# Side-chain swaps in a minibinder against a Myb/SANT-like domain protein

Target, a Myb/SANT-like DNA-binding domain-containing protein from Pleurodeles waltl: MSGERAPAFTAEELEKLVDGVLPQYTLLYGPPDKQVSTHQKKGIWRAITKEVRTLGVFDRRITHCRKRGENLRRWAGKMAEAHLGLASQ

Starting minibinder: MSEAVKKDKKEVEKKMAEISKKLEATRKKYGDGNLSLEEQAEKLKEQIDLLEEMKKLQPPGSAPHLVLRIALFLLRERHGKLERAVAAQ

Predicted starting complex, target first:
Amino acid sequence: MSGERAPAFTAEELEKLVDGVLPQYTLLYGPPDKQVSTHQKKGIWRAITKEVRTLGVFDRRITHCRKRGENLRRWAGKMAEAHLGLASQ
Amino acid sequence: MSEAVKKDKKEVEKKMAEISKKLEATRKKYGDGNLSLEEQAEKLKEQIDLLEEMKKLQPPGSAPHLVLRIALFLLRERHGKLERAVAAQ
């Protein structure tokens, strides 16, 4: 069988993704003076993507993992605002 | 779906509703006015504790659990900043 569409991330893939993102959160998304360069961020995402790919579910690309991580981050912010009434920064 | 699973789902929904009421009570307790740094830290600690209880009710690896992991990471960082600001007064 040739050519499959990329499937949705599984729960296990998402868990691995979050495991990789949280220790690097400040370097990726923190204040500008605490973030790393674009080049260094790509290296962080490459390492996260490598870990996600070890699950053998699908050949995830760096951009897929980055976009999915950004989506999860957005949902977490929305949930915090909904439950807590926190203003966005 | 077995009777044990249906009963567990109903019990989880009941506990979720209780947590939501406590979150609302926390918002009312501290009101809409300007809070001191100490009050902000106390309110946030109460909110964090309630969201931790909410997370315990979610299956590990589920989307709600992962979103709560991220949200709690961010809220704990914010709480740490508040505590340092309180100490610096």

The site is largely helical. Binder helix 3 lies across a mostly nonpolar surface that includes target L14, V18, L22, Y25, L72, A76 and M79, while helices 1 and 2 approach target H83 and L84. All structures and binding outcomes are computed from predicted interfaces, not measured.

Each design is compared with the reference, the best design up to that point. Residues belong to the binder unless labelled as the target's.

## Q47->H

Q47->H is predicted to help binding greatly. In helix 2, Q47 rests against target L84, whereas H47 hydrogen-bonds to target H83 and packs against target H83 and L86. The pose shifts, bringing L44 onto target L84 and A71 onto target A76 and M79. The imidazole probably suits this spot by combining a flat surface with polar nitrogens. This design becomes the reference.

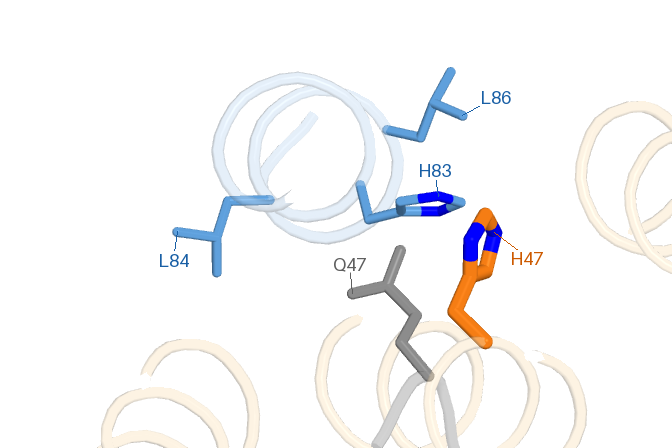
Q47->H beside target H83, L84 and L86, with the old side chain gray, the new one orange and target residues blue. Here and below, any dashes link polar atoms that lie close in one sampled model; the discussion ignores those that don't recur across predictions.

## K43->I and I70->F

Predicted affinity falls sharply following K43->I and I70->F. K43, in helix 2, hydrogen-bonds to the backbone of target L86, while I43 makes no stable contact. In helix 3, F70 trades target V18 for target V21, Y25 and R73. H47 also loses its hydrogen bond. Either swap could be responsible, and neither is kept.

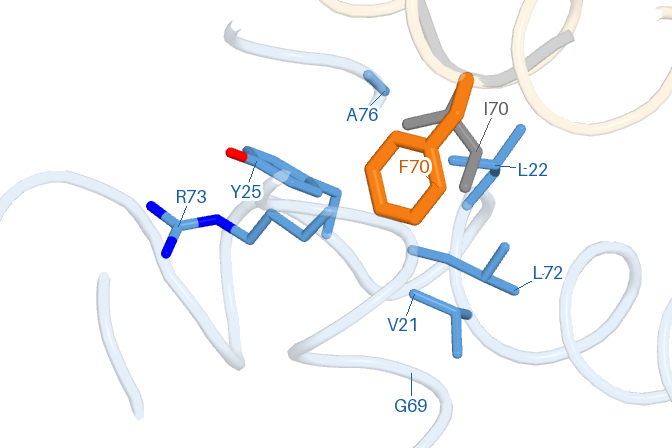
I70->F among target V21, L22, Y25, L72, R73 and A76.

## L23->A and R69->A

Together, L23->A and R69->A give a severely compromised predicted affinity. L23, in helix 1, touches target H83, and R69, in helix 3, packs against target V18 and forms a salt bridge with target D19. Alanine offers neither the reach nor the charge, but the complex cannot be modelled reliably, so the cause is unresolved. Both are dropped.

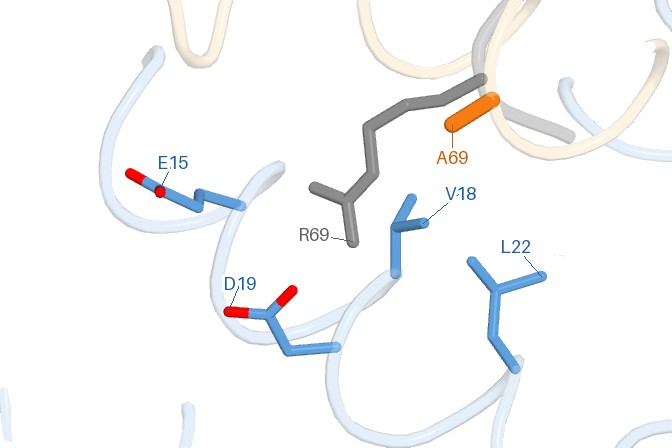
R69->A near target E15, V18, D19 and L22.

## D32->E and L74->Q

With D32->E and L74->Q in place, modelled binding is far weaker. Loop residue D32 only grazes target Q89, and E32 has no lasting contact. In helix 3, L74 packs against target Y25 and A80, whereas Q74 hydrogen-bonds to that tyrosine. H47 loses its own hydrogen bond. Lost nonpolar packing is a plausible cause, though the swaps are not separated. The reference stands.

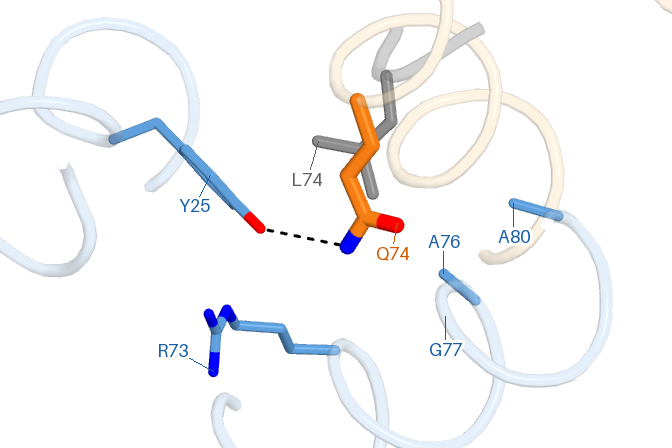
L74->Q near target Y25, A76 and A80.

## K7->F

K7->F is a neutral change for predicted binding. Neither side chain at this helix 1 position holds a contact with the target, which probably explains the indifference. K7 stays.

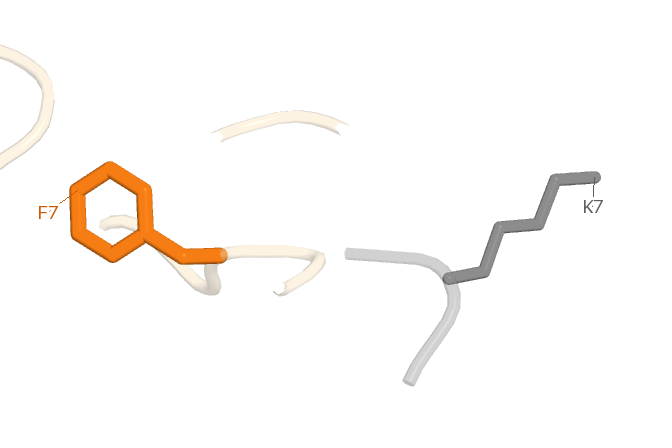
K7->F, with the old binder overlaid on the new pose and no target residue close enough to draw.

## R69->P and R78->F

R69->P with R78->F is expected to make a looser binder. P69 only brushes target V18 and L22, forfeits the salt bridge to target D19 and may strain helix 3. Later in that helix, F78 contacts target L84 as R78 does. New hydrogen bonds from G61 and H65 to target E15 apparently do not compensate. The loss cannot be assigned to one swap, and both are discarded.

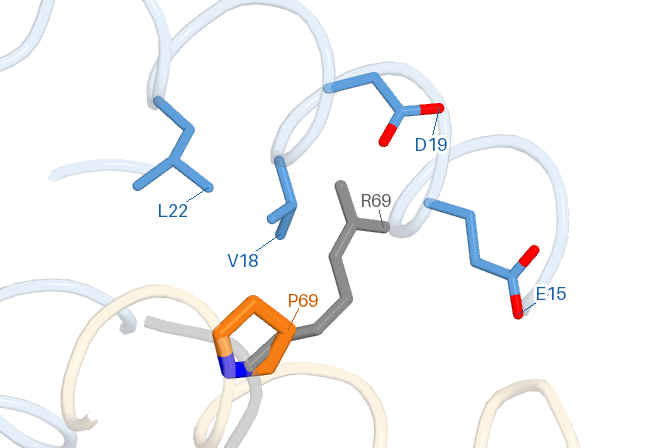
R69->P near target E15, V18, D19 and L22.

## F73->H

F73->H seems not to matter for predicted binding. Both rings pack from helix 3 against target L22 and Y25, suggesting that a more polar ring can serve here. Added polar contacts from G61 and R69 to target E15 bring no net benefit, and F73 is retained.

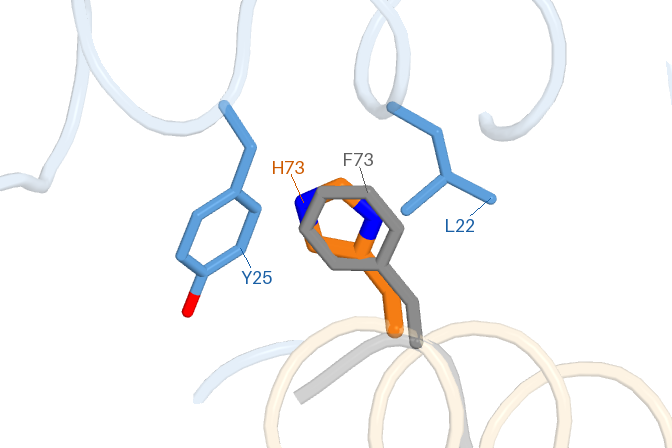
F73->H against target L22 and Y25.

## G61->F

Computed affinity decreases steeply following G61->F. In the loop before helix 3, G61 lightly touches target A11, L14 and E15, and F61 packs against target A11 and E15. The contacts alone do not explain the drop, but the loop may need glycine's flexibility or small size. G61 stays.

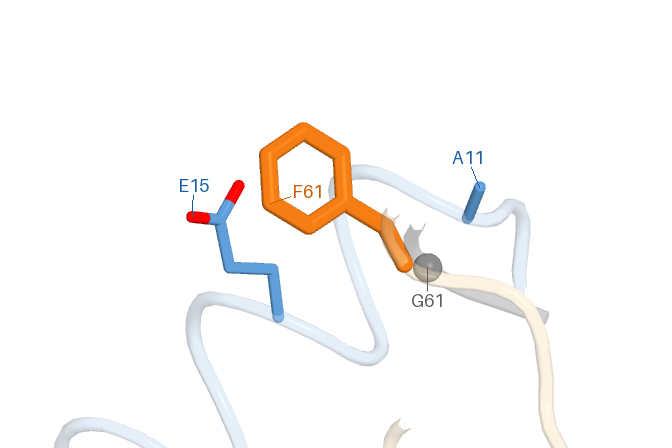
G61->F beside target A11 and E15.

## I19->G and L50->Y

I19->G and L50->Y give an improved predicted affinity. Neither position, in helices 1 and 2 respectively, contacts the target steadily before or after. Elsewhere, K43 gains a hydrogen bond to the backbone of target Q89, and H47 gains packing against target A87. The effect is presumably indirect, perhaps an adjustment of helix 2, and neither swap can be credited alone. Both enter the new reference.

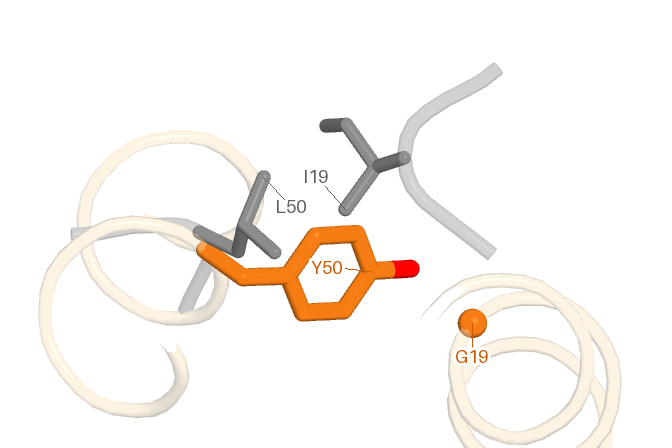
L50->Y and I19->G, with no target residue near enough to draw.

## L51->M and F73->L

With L51->M and F73->L in place, the target is predicted to be engaged less well. In helix 2, M51 keeps the contact of L51 with target H83 and adds target M79. L73 keeps target Y25 but loses target L22. Since histidine preserves both contacts, a ring may fit position 73 better, although M51 could also be the cause. Neither is adopted.

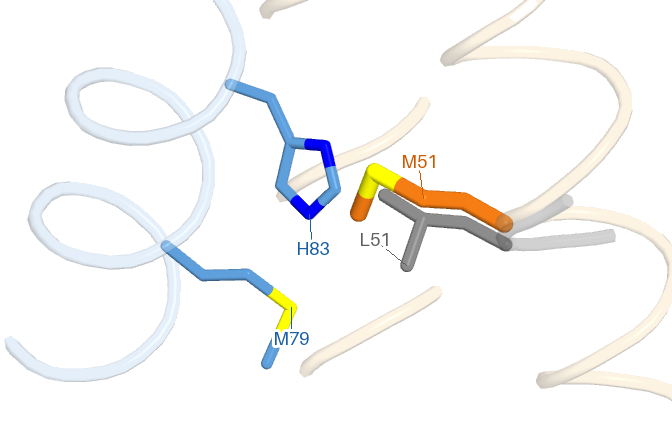
L51->M next to target M79 and H83.

## K9->A and R78->K

Introduced together, K9->A and R78->K are neutral for modelled binding. Position 9, in helix 1, has no persistent target contact with either residue. K78 lies against target L84 as R78 does, and likewise offers a long chain with a positive tip. The reference is unchanged.

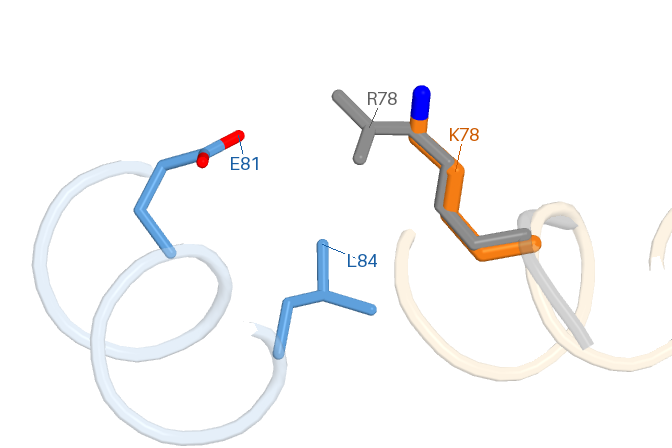
R78->K near target E81 and L84.

## K43->W

K43->W likely makes a much looser binder. W43 packs against target L86 and A87 but gives up the lysine's hydrogen bonds to the backbone of target L86 and Q89. L44 and H47 lose target A87, and L35 loses target Q89. As with isoleucine, the missing flexible amine, well suited to backbone carbonyls, may be the problem. K43 stays.

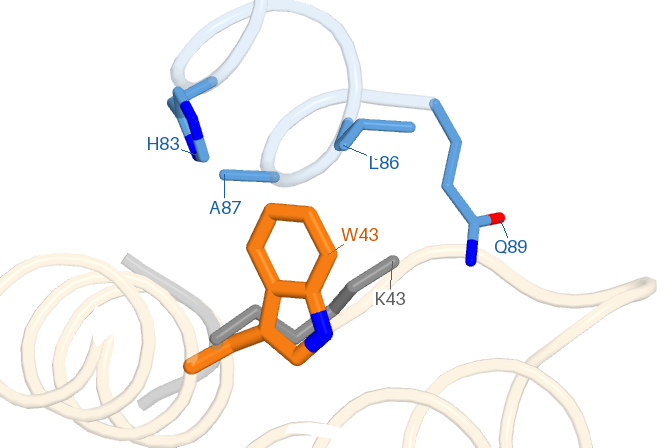
K43->W near target H83, L86, A87 and Q89.

## H47->Y and L75->W

H47->Y with L75->W is predicted to hurt binding badly. Y47 touches only target L84, abandoning the histidine's hydrogen bond and packing partners. In helix 3, W75 contacts target A80 and L84, like L75. K43 loses its hold on target L86 and A87. Either larger ring might crowd this region, and both are rejected.

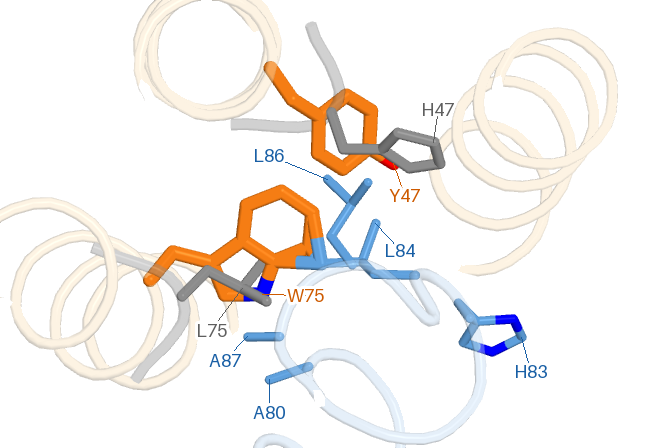
L75->W and H47->Y around target A80, H83, L84, L86 and A87.

## L75->Q

Predicted affinity drops substantially following L75->Q. Q75 still touches target A80 and hydrogen-bonds to its backbone, but loses target L84. K43 again lets go of target L86 and A87. Together with the tryptophan design, this suggests a preference for a medium-sized nonpolar side chain. L75 stays.

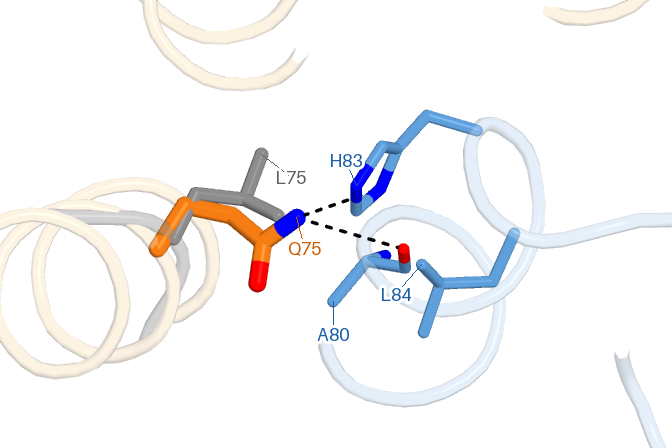
L75->Q near target A80, H83 and L84.

## L74->I

L74->I gives a conserved predicted affinity. Unlike glutamine, isoleucine preserves the packing against target Y25 and A80, so nonpolar character probably matters more than branching. The reference keeps L74.

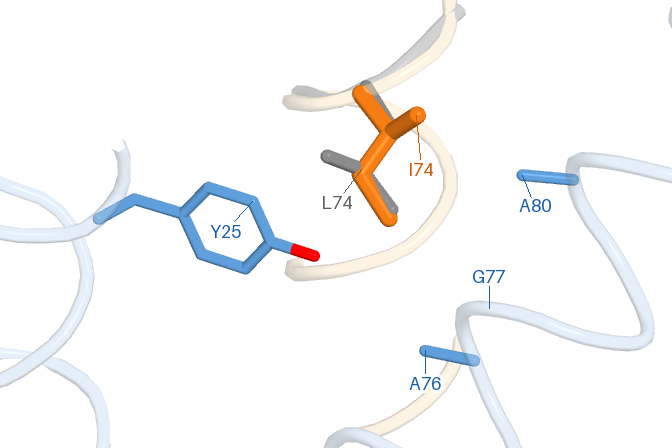
L74->I near target Y25, A76 and A80.

## R78->L

With R78->L in place, computed binding is much poorer. L78 still touches target L84, but the pose shifts and K43 loses its hydrogen bond to target L86. Lysine is tolerated, while leucine and phenylalanine both appear in weaker designs, so positive charge may matter, although the contacts at position 78 do not show why. R78 stays.

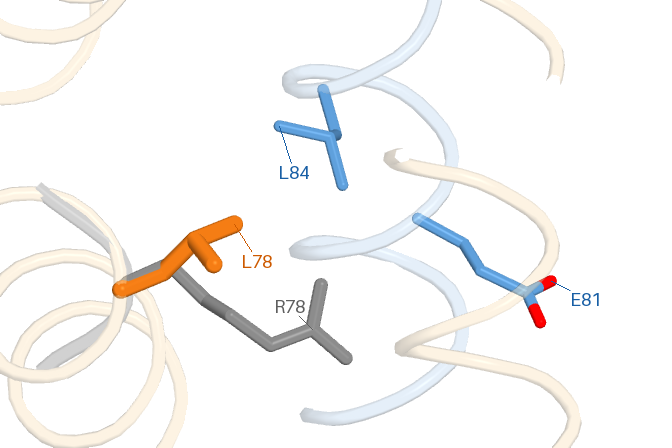
R78->L near target E81 and L84.

## L68->V

L68->V is predicted to leave binding about the same. Both side chains pack from helix 3 against target M79. L51 and V67 also gain contact with that methionine, perhaps offsetting valine's smaller size. The swap is not carried forward.

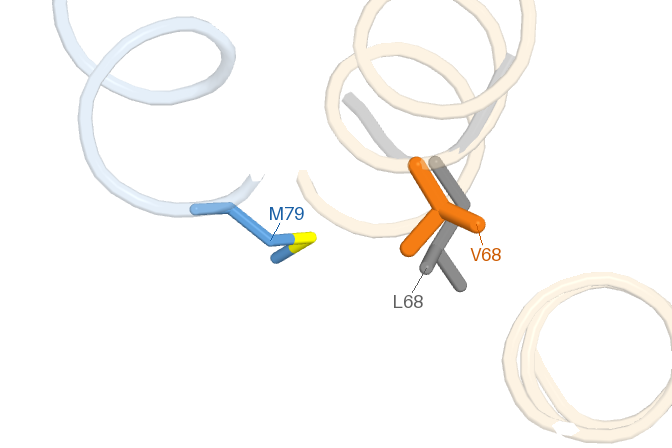
L68->V against target M79.

## What the target wants from a binder

The best design carries I19->G, Q47->H and L50->Y. It has a confidently modelled interface and is predicted to bind far better than the starting design.

Final sequence: MSEAVKKDKKEVEKKMAEGSKKLEATRKKYGDGNLSLEEQAEKLKEHIDYLEEMKKLQPPGSAPHLVLRIALFLLRERHGKLERAVAAQ

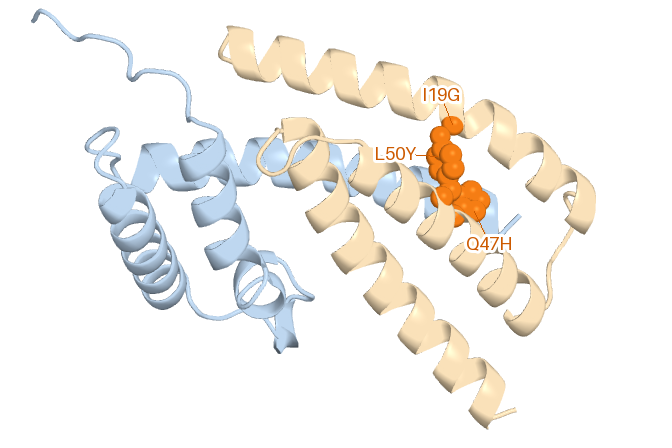
The final complex, with the target pale blue, the binder pale orange and side chains that differ from the start as orange spheres.

The predictions favor a mostly nonpolar helix 3 face, with L66, V67, I70 and A71 covering the target from L14 and V18 to A76 and M79. Leucine or valine serves at 68, phenylalanine or histidine at 73, leucine or isoleucine at 74, and leucine at 75. Arginine or lysine suits 78. R69 pairs with target D19, though its contribution is never isolated.

On helix 2, the predictions favor histidine at 47, hydrogen-bonded to target H83, and lysine at 43, reaching the backbone of target L86 and Q89. G19 and Y50 are favored as a pair, without direct contact.

The models argue against bulky aromatics at 43 and 61, glutamine at 75 and leucine at 78. A new contact is not enough in itself: many of the weaker designs gain one while loosening the hold of K43 or H47 on the end of the target.